# Substitutions in a nanobody against a 2'-5' RNA ligase family protein

Target, a 2'-5' RNA ligase family protein: MYLVHTHLELPSGEELPQNIRALVRSAIVSRDLVEHVAVHPTPPSHLTLGFYLLTESLDEAEERAVRVCHRLLCDVPQLATARLTGAGVPLMPLAFAPHRVD

Starting nanobody: QWQLVESGGGLVQAGGSLRLSCTASGFDFSKYFMGWYRQTAGNEREWVALIFSSGGAIYADSVKGRFTISRDNAKNTVYLQMNSLKPEDTAVYYCTAFTAYSHGRGPNRYWGQGTPVTVSS

This is the structural model for those sequences.
Amino acid sequence: MYLVHTHLELPSGEELPQNIRALVRSAIVSRDLVEHVAVHPTPPSHLTLGFYLLTESLDEAEERAVRVCHRLLCDVPQLATARLTGAGVPLMPLAFAPHRVD
Amino acid sequence: QWQLVESGGGLVQAGGSLRLSCTASGFDFSKYFMGWYRQTAGNEREWVALIFSSGGAIYADSVKGRFTISRDNAKNTVYLQMNSLKPEDTAVYYCTAFTAYSHGRGPNRYWGQGTPVTVSS
């Protein structure tokens, strides 16, 4: 199992809704093939999503994380203007999990 | 030094077609997800399409069925075929390169200079 973080930024002057955790969790569907999503808002405008993924490789996990992230931009109106600013295995700031979570 | 050079923008009548190209240099193109954003006057850049290094593609809902993204790794080039163009597709189109492995090598995202597209009614 892999943990992949994606970092989202809203445009200047836009803020995350207070219920962003619920909005993201309710928008994840079984076809996303996400075992779990951790939602880490950093107000006013930063959002980090931690995707727990069962894939055969890190590259596949990163592709799925980015694909799901963009589906959320389409399906969650409050995120429609967000931009993906980074994706990868967390190193330090948000989690202490290793590169691969087994 | 890296570059992303867009071409193929212009003026077209509604219902028409354009093909945008973006040629990359100065980084390992095969390792990057390639994509297109667009920006209208007074608004932020909006995502249009992304093609993964694996070749899979995803699209914004507003362009699904009309736009097709593709890549040619031998030419370091990404394409956006835009069909059935509408006046609301009028924007500056930006090529972008993105990689998830940002922590050990260079920037994780590059932007082109933009190519303007105008769709007249």

The site spans a target helix and a neighbouring strand. Binder F33, W47, F52 and I58 cover the helix at E63, V66, R67 and H70. From CDR3, binder F98 lies against strand residues L84, G86 and A87, while framework Y37 and W111 meet target R83. Numbering is sequential along each chain, with no antibody scheme applied.

All structures and binding effects here are computed predictions, not experimental measurements. Each mutant is built on and compared with the current lead, initially the starting nanobody.

## Y101G and R109S

The CDR3 pair Y101G and R109S is favored by the calculation and becomes the current lead. Binder Y101 gives up packing against target L58 and E62 and a hydrogen bond to D59, but in a shifted pose G101 forms backbone-to-backbone hydrogen bonds with A87 and V89. R109S loses a hydrogen bond to the target L84 backbone while removing a positive charge near R83. Backbone pairing and reduced repulsion may both help.

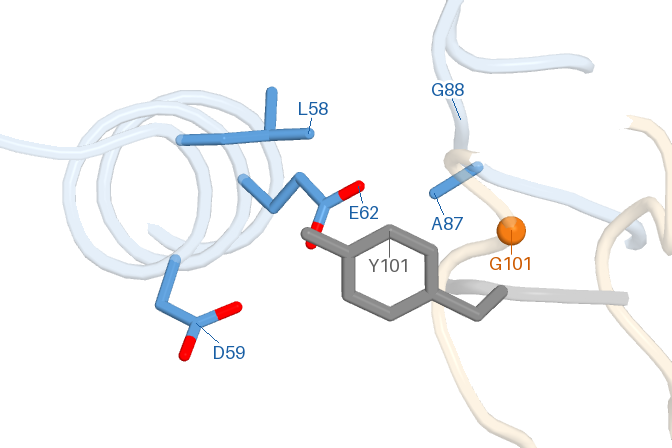
Y101G beside target L58, D59, E62, A87 and G88, with the old side chain gray, the new orange and target residues blue. Each close-up shows one of several predicted models, with close polar atoms joined by dashes; only those that persist from model to model count as bonds in the text.

## F33W and I58L

With F33W in CDR1 and I58L in CDR2, predicted affinity falls sharply. Both keep their helix contacts, W33 adding target E62 and L58 adding V66. However, the pose moves, separating binder W47 from target C74 and binder F98 from V66. The altered shapes may disturb the overall fit.

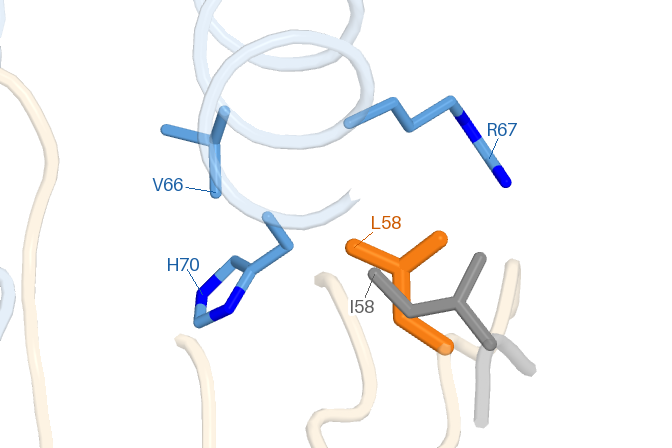
I58L beside target V66, R67 and H70.

## A100P

A100P in CDR3 comes out ahead in the prediction and is carried forward. Proline touches target E62 and A87, just as alanine does, so the contacts do not explain the gain. Its ring restricts the backbone and may hold the loop in a suitable shape.

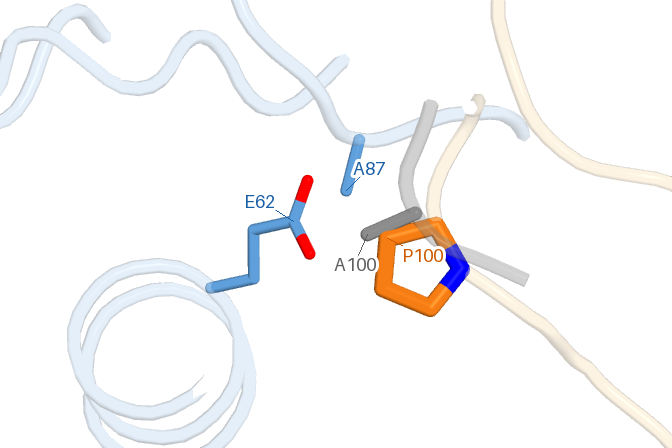
A100P with target E62 and A87.

## G104W

The calculation disfavors G104W in CDR3. Neither residue contacts the target consistently, leaving no direct explanation. The loop may need glycine's flexibility or small size.

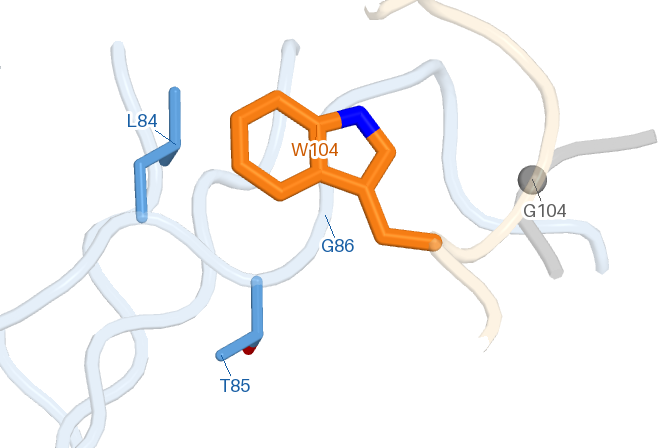
G104W near target L84, T85 and G86, with the old binder overlaid on the new pose.

## G56D and G104W

Combining G56D in CDR2 with G104W lowers predicted affinity. Where glycine has no stable contact, binder D56 forms a salt bridge with target R67 but also approaches the negative E63, so attraction and repulsion may offset each other. W104 again finds no lasting partner.

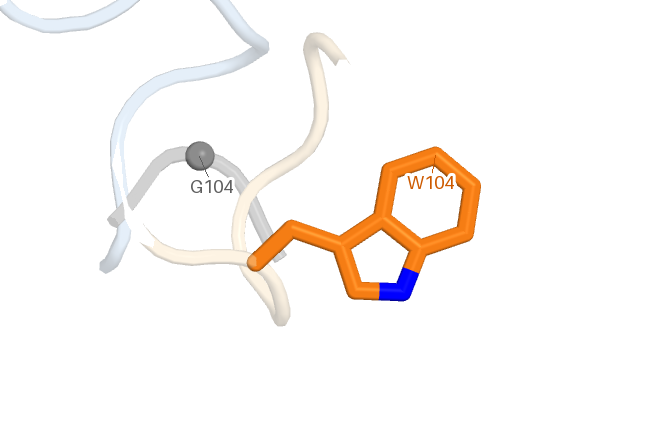
G104W, with the old binder overlaid on the new pose and no target residue near enough to draw.

## F52Y

F52Y in CDR2 comes out far behind in the prediction. Binder F52 rests against target E63, V66 and R67, whereas the mutant cannot be placed reliably. Tyrosine adds only a hydroxyl, suggesting that this patch lacks room or a hydrogen-bond partner for it.

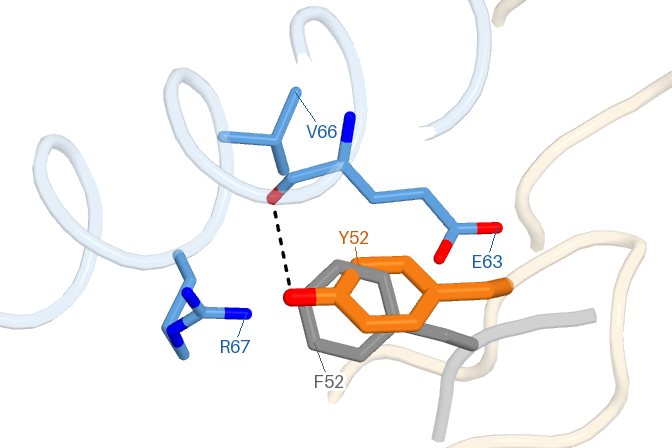
F52Y with target E63, V66 and R67.

## F98R

Predicted affinity falls steeply with F98R in CDR3. Phenylalanine covers target L84, G86 and A87, and with arginine no dependable binding arrangement emerges. A flexible, charged side chain is probably a poor match for this largely nonpolar surface.

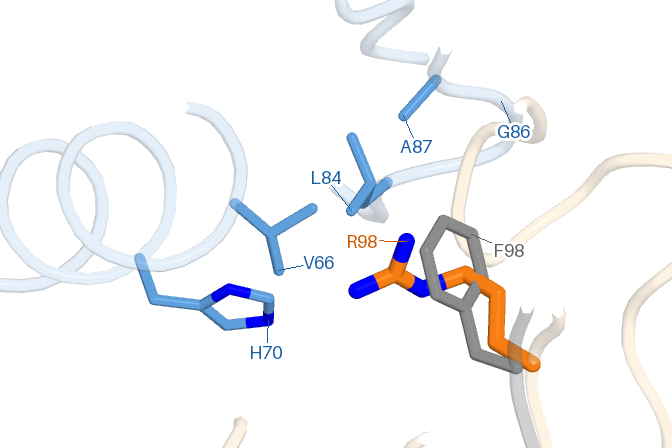
F98R overlaid on the earlier pose, with target V66, H70, L84, G86 and A87.

## D28T, H103K and P107S

With D28T in CDR1 and H103K and P107S in CDR3, predicted affinity rises, and all three join the current lead. Unlike the proline, binder S107 lies against target G86 and A87 and hydrogen-bonds to the A87 backbone. Positions 28 and 103 have no persistent contact before or after. Serine is the plausible contributor, but its effect is not isolated.

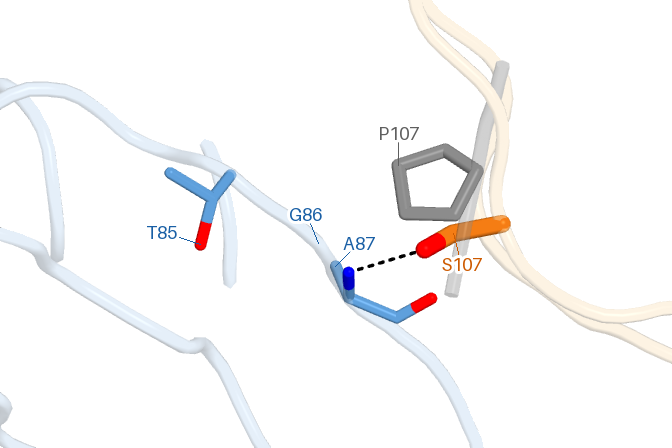
P107S beside target T85, G86 and A87.

## F52Y, G56A and I58F

The CDR2 mutant carrying F52Y, G56A and I58F is strongly disfavored by the calculation. In the current lead, F52 and I58 cover the target helix and G56 grazes R67; the mutant's placement is uncertain. F52Y alone is already costly, so little can be inferred about the other two.

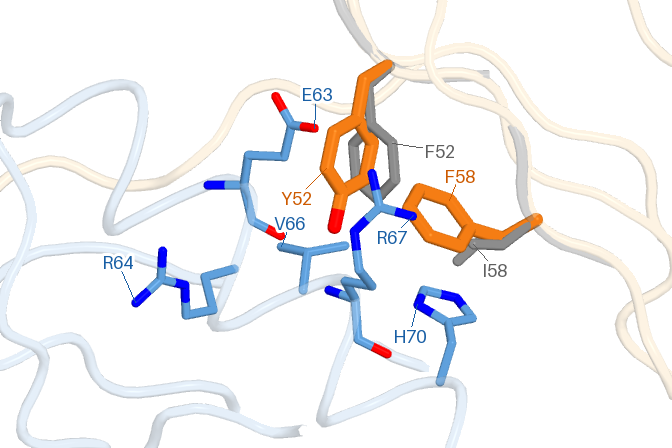
F52Y and I58F overlaid on the earlier pose, with target E63, R64, V66, R67 and H70.

## S54L and S107I

S54L in CDR2 with S107I in CDR3 comes out far behind in the prediction. Binder L54 only brushes target E60 and E63, losing serine's hydrogen bond to E63. I107 spreads across target L84 through A87 but loses the bond to the A87 backbone. Broader packing apparently does not repay the lost polar contacts.

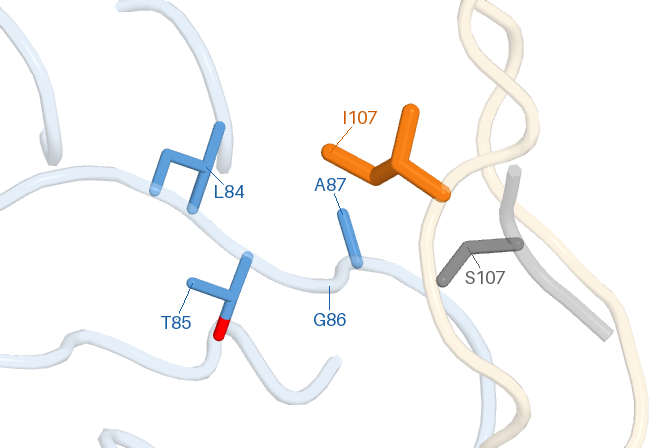
S107I along target L84, T85, G86 and A87.

## S54D, S102G and S107D

Together, S54D, S102G and S107D cause a large fall in predicted affinity, and the modelled complex is unreliable. Binder S54 normally bonds to target E63, which could repel aspartate. At 107, aspartate may be unable to replace serine's bond to the A87 backbone. S102, in CDR3, has only glancing contacts with target L58 and E62 to lose.

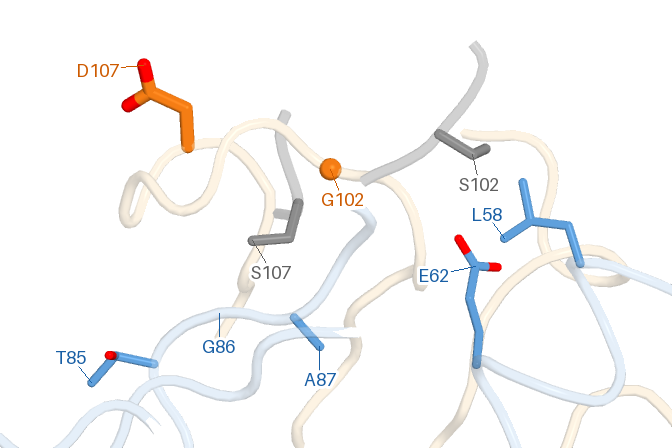
S107D and S102G overlaid on the earlier pose, with target L58, E62, T85, G86 and A87.

## F52L

The calculation strongly disfavors F52L. Leucine retains target E63 but loses V66 and R67, and binder I58 parts from H70. New hydrogen bonds to E63 from binder S53 and the S54 backbone do not compensate. Hydrophobicity alone seems insufficient without the ring's broad face.

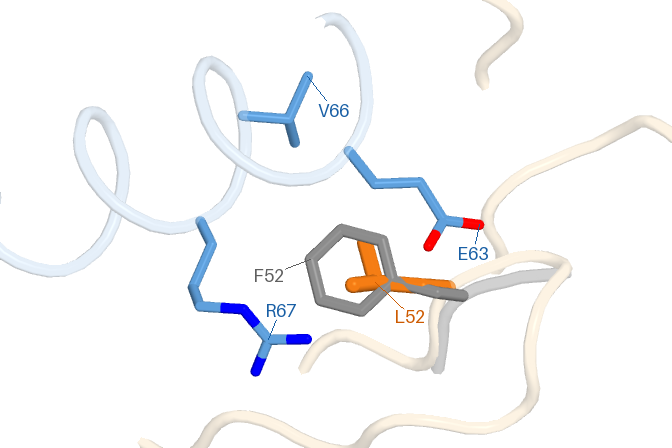
F52L beside target E63, V66 and R67.

## F98L and G104W

F98L with G104W comes out behind in the prediction. Binder L98 keeps target G86 but trades L84 and A87 for V66, while W104 now reaches H7 and G86. Binder Y37 gains contacts with target R83 and L84, and S107 bonds to the T85 backbone. However, P100 and G101 lose their hold on target A87, and S107 leaves G86, suggesting a less suitable seating of CDR3.

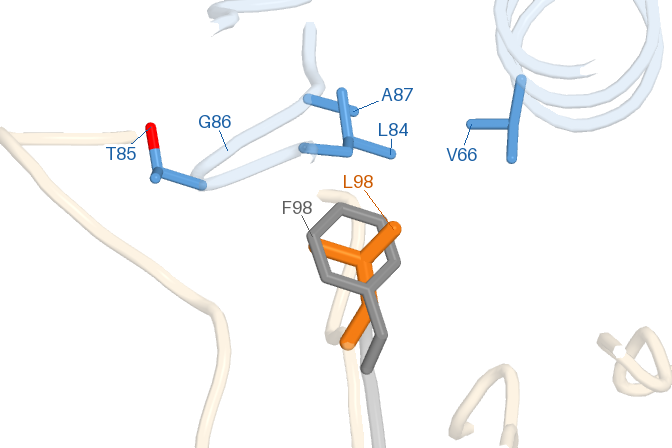
F98L among target V66, L84, T85, G86 and A87.

## F33P

Predicted affinity falls sharply with F33P. The original CDR1 ring meets target E63 and V66, and the mutant has no trustworthy placement. Proline removes that aromatic surface and may also distort the binder backbone.

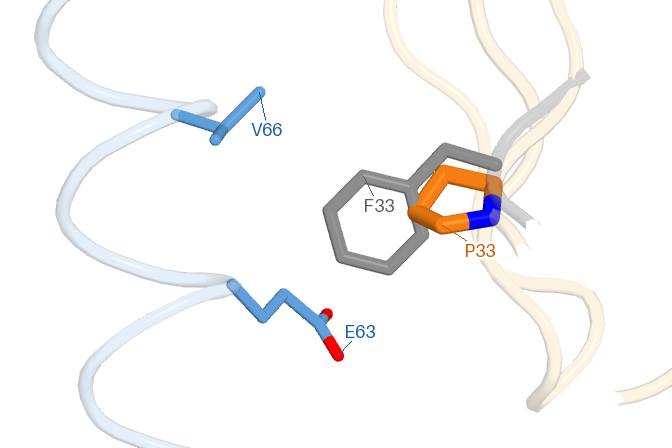
F33P overlaid on the earlier pose, with target E63 and V66.

## F98L

F98L alone is heavily disfavored by the calculation. Leucine keeps target L84 but loses G86 and A87, although binder Y37 gains contact with R83. Because G86 has no side chain, the strand probably offers a flat surface that a ring covers better than a branched chain.

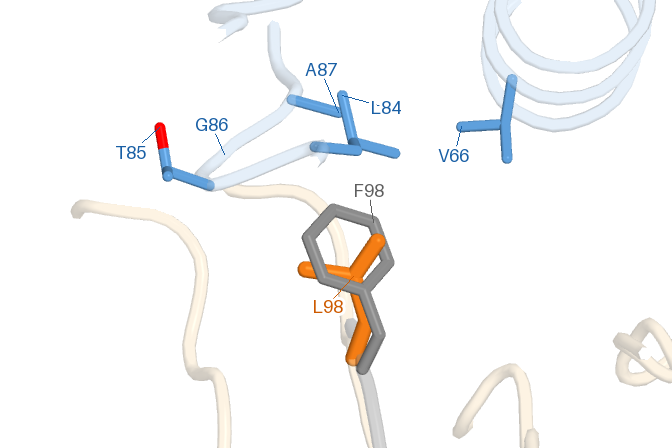
F98L with target V66, L84, T85, G86 and A87.

## G56Q and F98I

G56Q with F98I comes out far behind in the prediction. Binder Q56 turns a marginal contact with target R67 into a hydrogen bond, but I98 retains only L84. As the pose moves, binder Y37 gains R83, P100 loses A87, and S107 loses both G86 and its bond to A87. The missing ring is a likely cause.

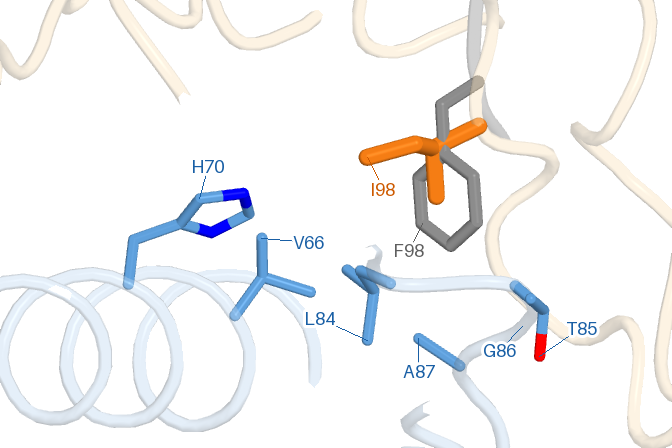
F98I with target V66, H70, L84, T85, G86 and A87.

## F98L, S102R and R105Y

Predicted affinity falls with the CDR3 substitutions F98L, S102R and R105Y. Binder L98 holds target L84 and G86, but both it and P100 lose A87. R102 gives up serine's faint helix contacts, and Y105, at a previously unengaged position, only skims target H5 and H7. Added packing of binder F33 with E62 and S109 with T85 seems too little to compensate.

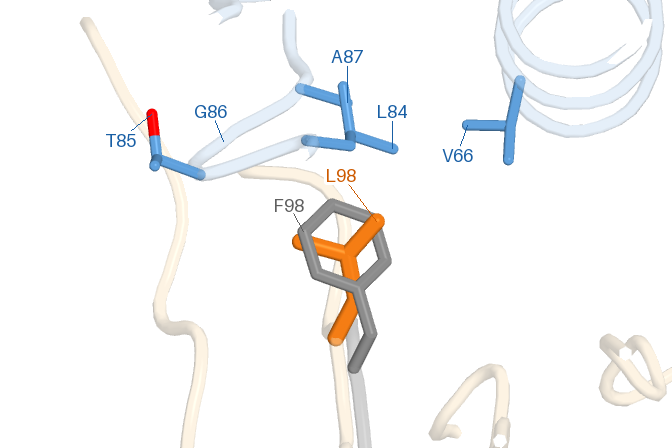
F98L beside target V66, L84, T85, G86 and A87.

## G101A and S102P

The calculation disfavors G101A with S102P. Binder A101 preserves the backbone bond to target A87, P102 exchanges light helix contacts for V89, and K103 reaches H7. Binder S107, however, stops packing against A87. A stiffer loop may fit less well, though either substitution could be responsible.

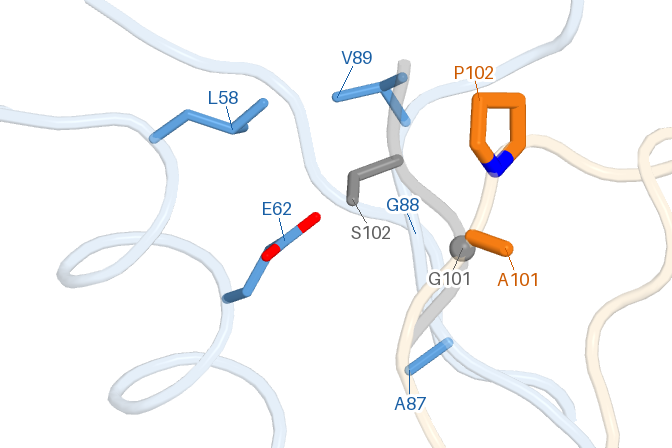
G101A and S102P with target L58, E62, A87, G88 and V89.

## F98D

F98D comes out far behind in the prediction, with no credible bound arrangement. Aspartate removes the ring covering target L84, G86 and A87, and burying its charge there would probably be costly.

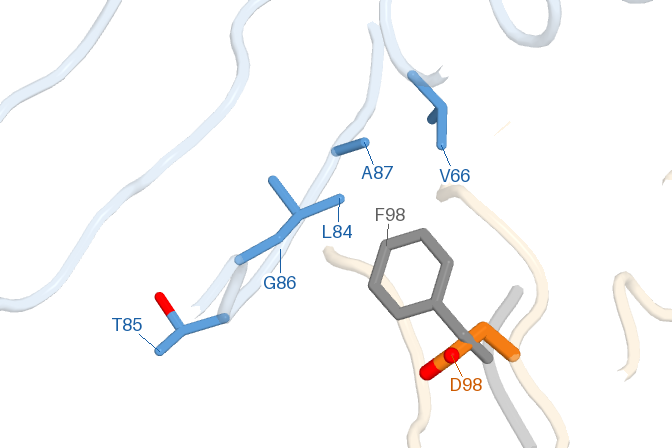
F98D overlaid on the earlier pose, with target V66, L84, T85, G86 and A87.

## Final design: D28T, A100P, Y101G, H103K, P107S and R109S

The best design carries these six substitutions and comes out far ahead of the start in the prediction, with a confidently modelled interface.

Final nanobody: QWQLVESGGGLVQAGGSLRLSCTASGFTFSKYFMGWYRQTAGNEREWVALIFSSGGAIYADSVKGRFTISRDNAKNTVYLQMNSLKPEDTAVYYCTAFTPGSKGRGSNSYWGQGTPVTVSS

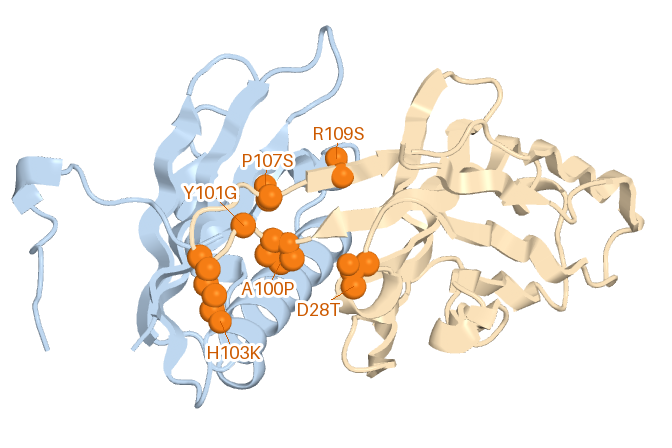
The final complex, with the target pale blue, the binder pale orange and side chains that differ from the start as orange spheres.

## What the predictions favor against this target

The predictions favor phenylalanine at binder positions 33 and 52, against the target helix around V66, and at 98, over strand residues L84, G86 and A87. Binder W47, I58 and W111 extend this packing.

In CDR3, they favor proline at 100 and a loop that hydrogen-bonds to the target A87 backbone through G101 and S107. A small, neutral hydrogen-bonding residue also appears to suit 54, facing target E63. The evidence for 54, 101 and 107, and for removing the charge at 109, comes only from combined substitutions.

The calculations argue against aliphatic or charged residues at 98, tyrosine or leucine at 52, proline at 33 and tryptophan at 104, and more tentatively against acidic or bulky hydrophobic residues at 54 and 107. In these mutants, extra contacts elsewhere do not make up for disturbed aromatic packing or a looser hold on the target strand.